Engineer: Which surface does the binder cover?

Analyst: A mostly helical patch on an RNA polymerase sigma-70 factor of the ECF subfamily from Nesterenkonia, whose sequence here may be a single domain. The patch mixes leucines with charged and polar side chains, and includes a short loop. Every structure and binding outcome we discuss is computed, not measured.

Engineer: The target sequence is: MQVLSYRGVERMRDQADASFDISDAFEKNAEPLFAFALNALGDRSVAEDCVEETFVRAGHDRDGYTAQDGAGRTWLFSIMRNIVTDQLRARAGRVAPAQRETAEWESRSAIEDRLMEERLDLYEALSGLISEHREVIAAVQIEGITYQQLSERTGVGVGTLRTRMYNGLRCLQQALERKGPS

The starting minibinder, 71 residues long, is: MSKKRKKYKKKAKKLLKQLEKLRKEGKVPPKDFIVQKMFITSVAQYDPDGDLEELEEFLKNFEKYLKKLEK

The two are predicted to dock like this:
């Protein structure tokens, strides 16, 4: 009878450190991952499930996670992109049964993959914003409410929300320009 | 609402339509389209009581940006 499996011992040491890092990664990344999934899928409940699944997969395959600049975030978004792609494929299967030629599906999938990459860059850039910028952008641009409605919800003055939006969008633009199309 | 504000909101809607047209023509990089649409809608659609001088300056700069894209 084995006291400990060799895999279990190795995982216990690394998993203790990775588990602690995963909690920090969740606090920093759950909101932008949710915005990505919500924007792609249009369903809040499904988007929440996608965020949970992302972190379940991240915890299961911890070797891909690092605390270094950008690597862990990029990795988390790659997991989320795969989950969202699977959801979109499942929706296309229900609406367009697999009676179509593979070439048509590959061509359409390639277009959707390009759009996903562009949205991923956007959401990575959003993840680099301070929370007050992300919150106003998400509420106004994703939820689609006015500054007055957001002011009533949060107790933050409309003037402050305008400044946060303007500054947040400038930061977002600068982050996207560094990544560049070319 | 003042006459100036109505004029600027009408211009913002026109510029938004121009941005969308250029997008359909493939003249707007996808990353630029999303951010620029967020800028124009945050001013014109979601901020009915914004500062008129800032709105005027924004609209002039936005129009200049669109003219660069038409080339």

How do they fit together?

Analyst: Mainly through the binder's second helix. Its I34, V35, M38 and F39 lie against target leucines L122, L169 and L172, while T41 hydrogen bonds to target Q141. Binder K31 and D47 form salt bridges with target D121 and R162, respectively. The best design so far serves as the template for each candidate.

Engineer: What does R23L do, in the binder's first helix?

Analyst: The candidate ranks far higher and becomes the template. Neither side chain touches the target steadily, so direct contacts don't explain the gain. Elsewhere, binder P48 settles against target T146, and V35 leaves target L172. Leucine may help the binder's own packing, but that is an inference.

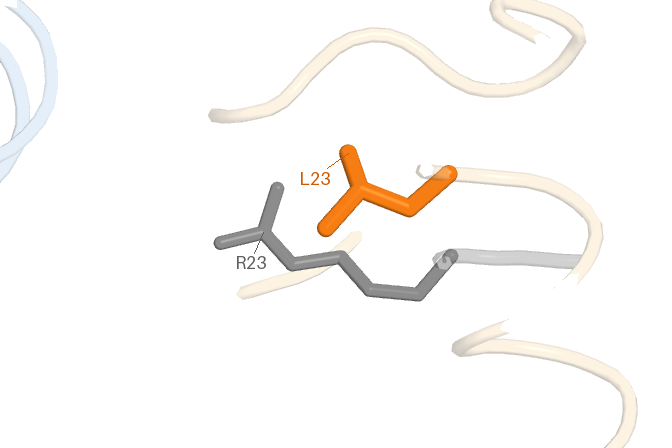
R23L, with no target residue near enough to draw; close-ups show old side chains in gray, new ones in orange and target residues in blue. These views use one predicted model apiece and draw its polar contacts as dashes; the text follows the consensus of the predictions, so the two can differ.

Engineer: How about K31E/Y46Q/G50N?

Analyst: Predicted affinity decreases sharply, and no reliable bound arrangement emerges. In the template, K31 pairs with target D121 and lies beside E118, so a glutamate would face like charges. Y46, at the end of the second helix, rests on target V140, Q141 and G144, and glutamine lacks its ring. G50, in the following loop, only grazes target R162. The loss can't be assigned to any one mutation.

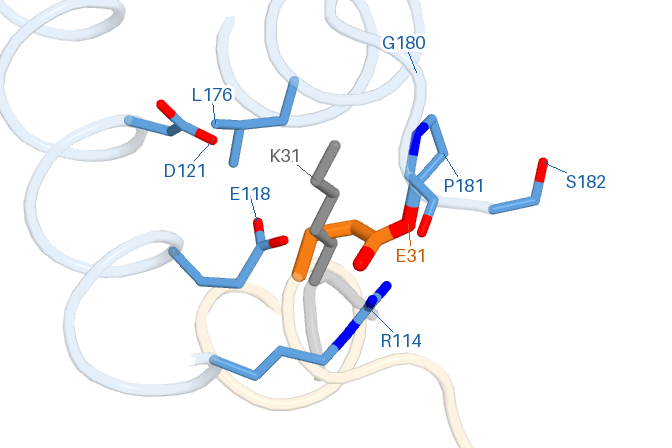
K31E with target R114, E118, D121 and L176.

Engineer: And K31R?

Analyst: It ranks about level with the template, which stays. Arginine keeps the salt bridge to target D121, adds one to E118, and hydrogen bonds to the backbone of L176 and G180. Binder P30 meanwhile moves from target E118 to R114 and L115. Positive charge suits this acidic spot, yet the extra bonds bring no net gain.

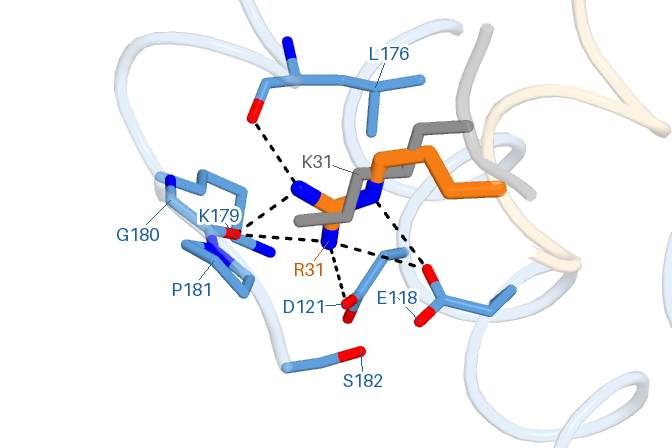
K31R with target E118, D121, L176 and G180.

Engineer: What happens with D49M, in the loop after the second helix?

Analyst: It is a much poorer predicted binder, with no dependable placement on the target. D49 only brushes target Q148 and R162, so its contacts hardly account for that. Aspartate may shape the loop or offer useful negative charge near R162, roles that methionine would fill poorly.

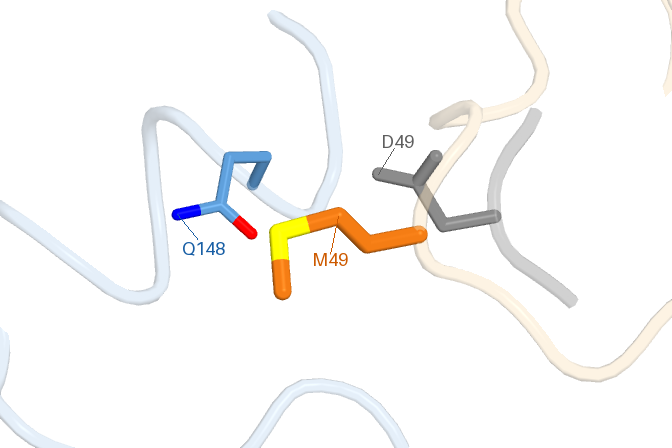
D49M beside target Q148.

Engineer: What about V35P/M38R/D49E?

Analyst: That ranks far lower, and the complex can't be modelled with confidence. V35 rests on target Q173, and proline there could distort the second helix. M38 nestles among target L122, Q141 and L169, a largely greasy setting for a charged arginine. D49E keeps the loop's charge but lengthens a side chain that scarcely meets the target. This candidate doesn't separate the three effects.

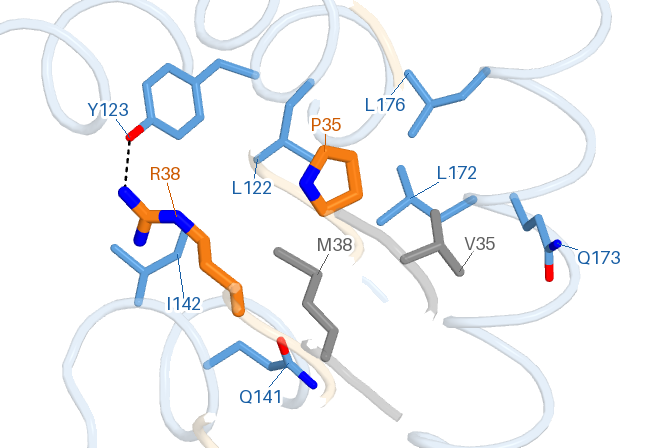
M38R and V35P with target L122, Q141, L172, Q173 and L176.

Engineer: How does F39L fare?

Analyst: Predicted affinity decreases. From the second helix, F39 lies across target Y166, L169 and R170. Leucine holds on to Y166 and L169 but loses R170, while binder P30 picks up target R114. The shorter, branched side chain may fit this surface less well.

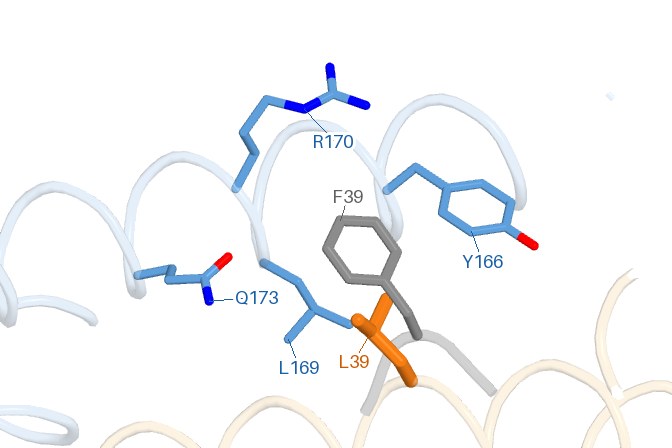
F39L with target Y166, L169 and R170.

Engineer: And V35H/S42E/Y46R, all on the second helix?

Analyst: The result is a far poorer predicted binder that finds no convincing position. Histidine replaces the valine against target Q173, and glutamate puts a charge where the small S42 meets target M165. Arginine replaces Y46, which covers target V140 and bonds backbone to backbone with Y147, and it could be repelled by target R162. Any or all of these might contribute.

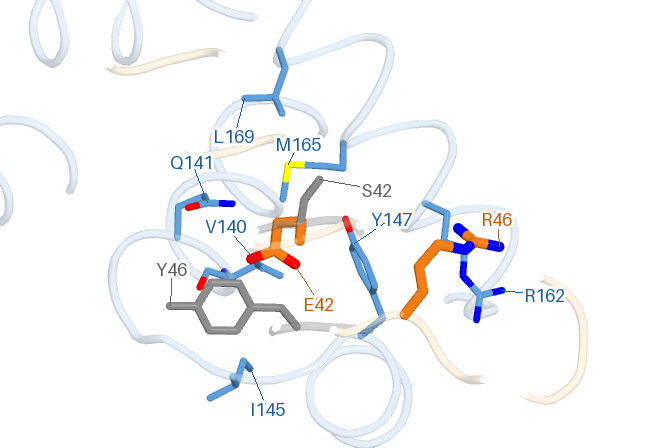
Y46R and S42E, laid onto the template's pose, with target V140, Q141, Y147, R162 and M165.

Engineer: What does P48K do in the loop?

Analyst: It ranks lower. Proline sits against target T146, whereas lysine makes no lasting contact. Binder Y46 also leaves target V140, Q141 and G144 for R162, and new contacts from L23 and F33 to target L115 don't compensate. Proline's rigidity probably helps keep this end of the binder seated.

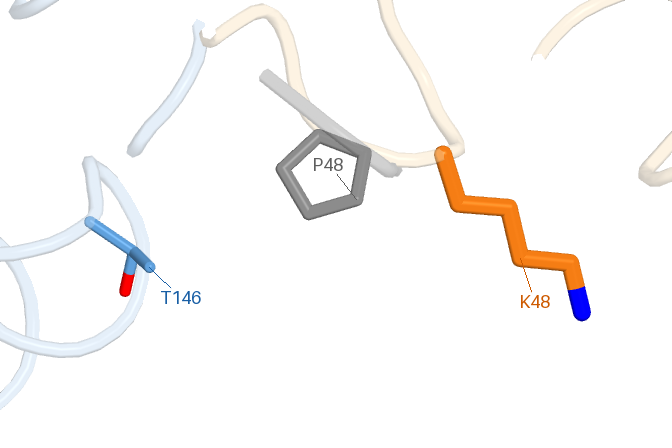
P48K beside target T146.

Engineer: What about M38R alone?

Analyst: Predicted affinity decreases steeply, with no trustworthy bound structure. Methionine fits between target L122 and L169 and against Q141, to which its backbone also hydrogen bonds. Burying a charge among those leucines is probably costly. This mutation alone is enough for a loss like that of V35P/M38R/D49E, though its companions there may also hurt.

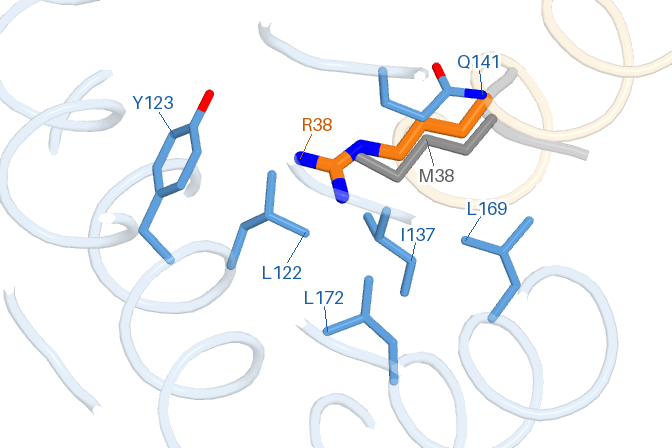
M38R, laid onto the template's pose, with target L122, Y123, Q141, L169 and L172.

Engineer: And F39R?

Analyst: It is a better predicted binder, so the template now carries R23L/F39R. Arginine keeps only target L169 of the phenylalanine's partners, while binder S42 trades its contact with target M165 for a hydrogen bond to Q141. That bond may contribute, and arginine's long stem could touch L169 while leaving its charge in water. Evidently a ring isn't required here.

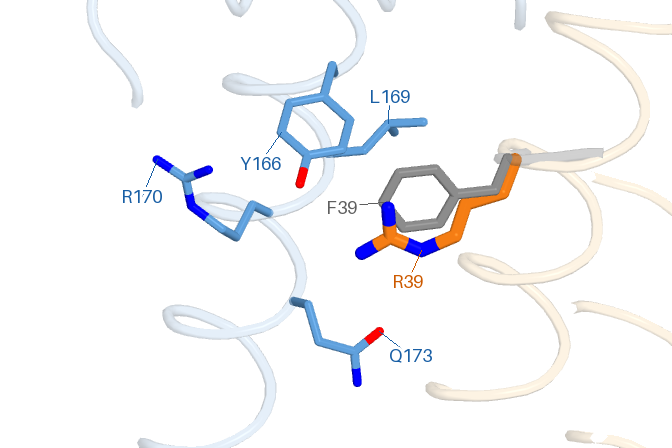
F39R with target Y166, L169, R170 and Q173.

Engineer: What does K31R do on this template?

Analyst: Here it ranks lower. The lysine now lies against target L176 and hydrogen bonds to its backbone. Arginine keeps that bond and adds G180, E118 and a salt bridge with D121, but gives up the packing against L176. That loss might matter, though the contacts give no clear explanation. A mutation's effect can depend on the rest of the binder.

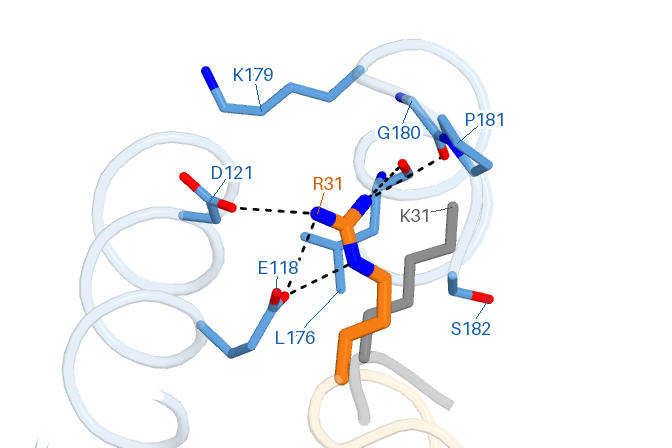
K31R with target E118, D121, L176 and G180.

Engineer: How about V35F?

Analyst: The candidate ranks much lower. Phenylalanine keeps valine's contact with target Q173 and reaches L172, as M38 now does too. However, binder P30 loses target E118, R39 loses L169, and Y46 loses V140. With these neighbours, the larger ring seems to unsettle contacts along the helix.

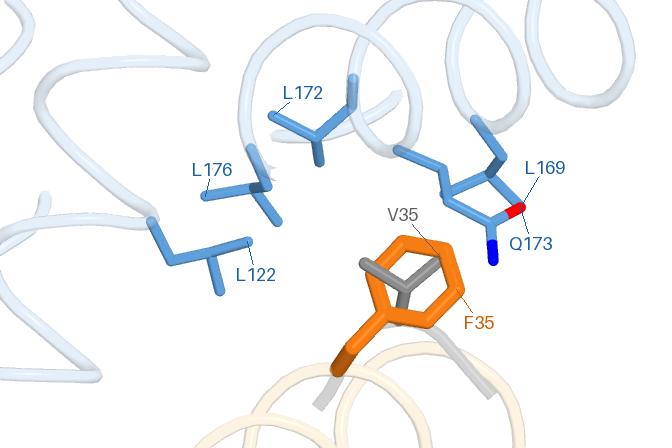
V35F with target L169, L172, Q173 and L176.

Engineer: What about T41H, further along that helix?

Analyst: There is a large decrease in predicted affinity. Threonine hydrogen bonds to target Q141, but histidine hardly reaches it, and the bond from binder S42 to Q141 disappears as well. A small hydroxyl side chain appears to suit this spacing better than a ring.

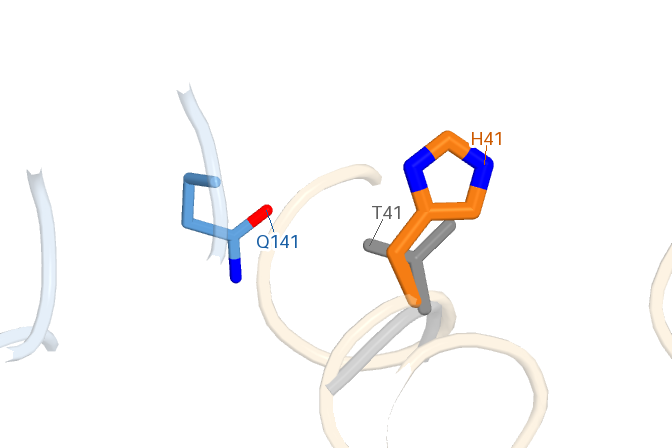
T41H beside target Q141.

Engineer: And R39I?

Analyst: It makes a much poorer predicted binder. Isoleucine touches target L169 just as arginine does, so the differences lie elsewhere. Binder M38 gains target Y123, but P30 loses E118, and Y46 loses both Q141 and its backbone bond with Y147. Since leucine also lost ground here, short branched side chains may seat the helix less well.

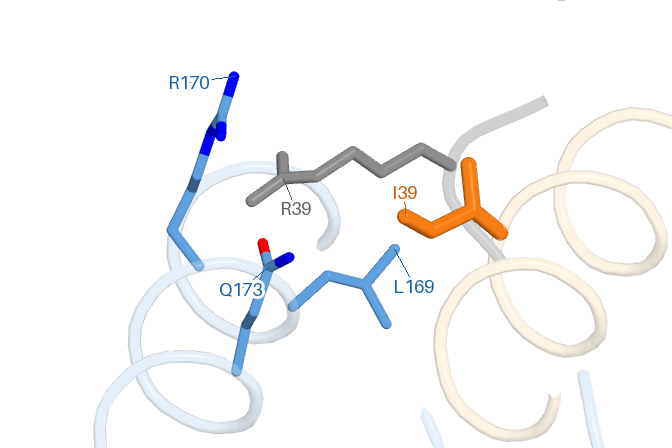
R39I with target L169, R170 and Q173.

Engineer: What does K31L give?

Analyst: It ranks far lower, and its binding position becomes uncertain. Leucine could in principle pack against target L176, but it can't replace lysine's side-chain hydrogen bond to that backbone. It also removes positive charge near target E118 and D121, which is probably unfavorable.

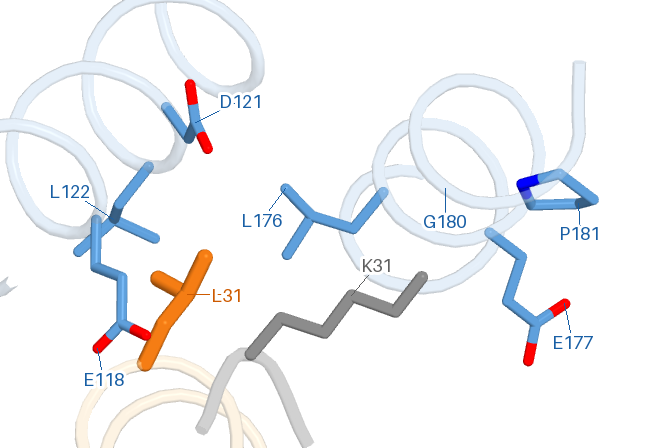
K31L with target E118, D121, L122 and L176.

Engineer: How does K31R/V35F/Y46H fare?

Analyst: Predicted affinity increases, and it becomes the template. R31 keeps the packing and backbone bond at target L176 and adds a salt bridge with E118. F35 spreads across target L169, L172, Q173 and L176. H46 gives up target Q141 but retains V140, G144 and the backbone bond with Y147, and adds a hydrogen bond to the backbone of V140. Binder I34 gains target R119, while P30 loses E118 and R39 loses L169.

K31R and V35F each ranked lower alone on the same template, so their effects apparently depend on context. The smaller histidine might let the helix accommodate them, but Y46H never appears alone and can't be given the credit.

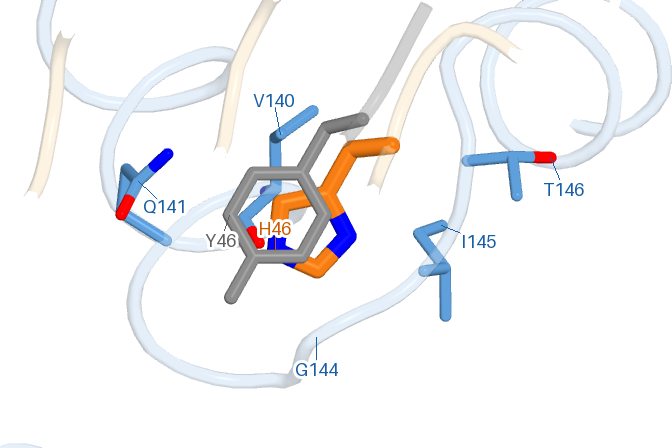
Y46H with target V140, Q141, G144, I145 and T146.

Engineer: Which design is best overall?

Analyst: That one, carrying R23L/K31R/V35F/F39R/Y46H. It ranks far higher than the start, and its interface is confidently predicted. Its sequence is: MSKKRKKYKKKAKKLLKQLEKLLKEGKVPPRDFIFQKMRITSVAQHDPDGDLEELEEFLKNFEKYLKKLEK

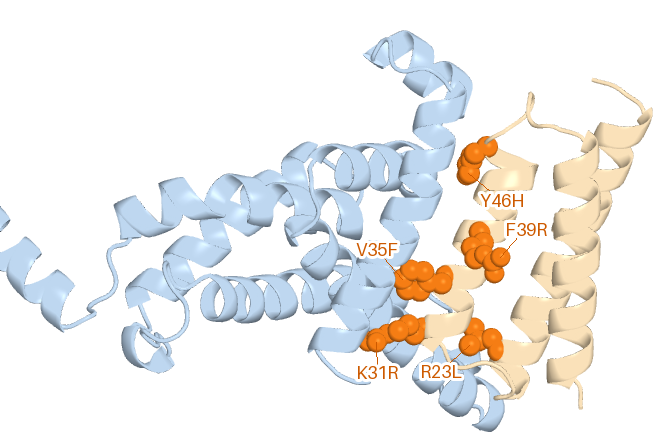
The whole final complex, with the target in pale blue, the binder in pale orange and side chains that differ from the start as orange spheres.

Engineer: So what does this target want from a binder?

Analyst: The predictions favor a helix with a nonpolar face. Binder M38 sits between target L122 and L169, while L23, F33 and I34 cover target L115. Phenylalanine at binder position 35 reaches target L172 and L176, but is favored only alongside R31 and H46.

Around that core, they favor a long, positive side chain at binder position 31, near target E118 and the L176 backbone, and small hydroxyls at 41 and 42 for target Q141. A ring at 46 lies against target V140, D47 pairs with target R162, and P48 rests on target T146. Arginine is preferred at 39 and aspartate at 49, despite little direct contact.

They disfavor arginine at binder position 38, leucine at 31, leucine or isoleucine at 39, histidine at 41, lysine at 48 and methionine at 49. Extra contacts at one position don't ensure higher predicted affinity, so each mutation needs judging across the whole interface.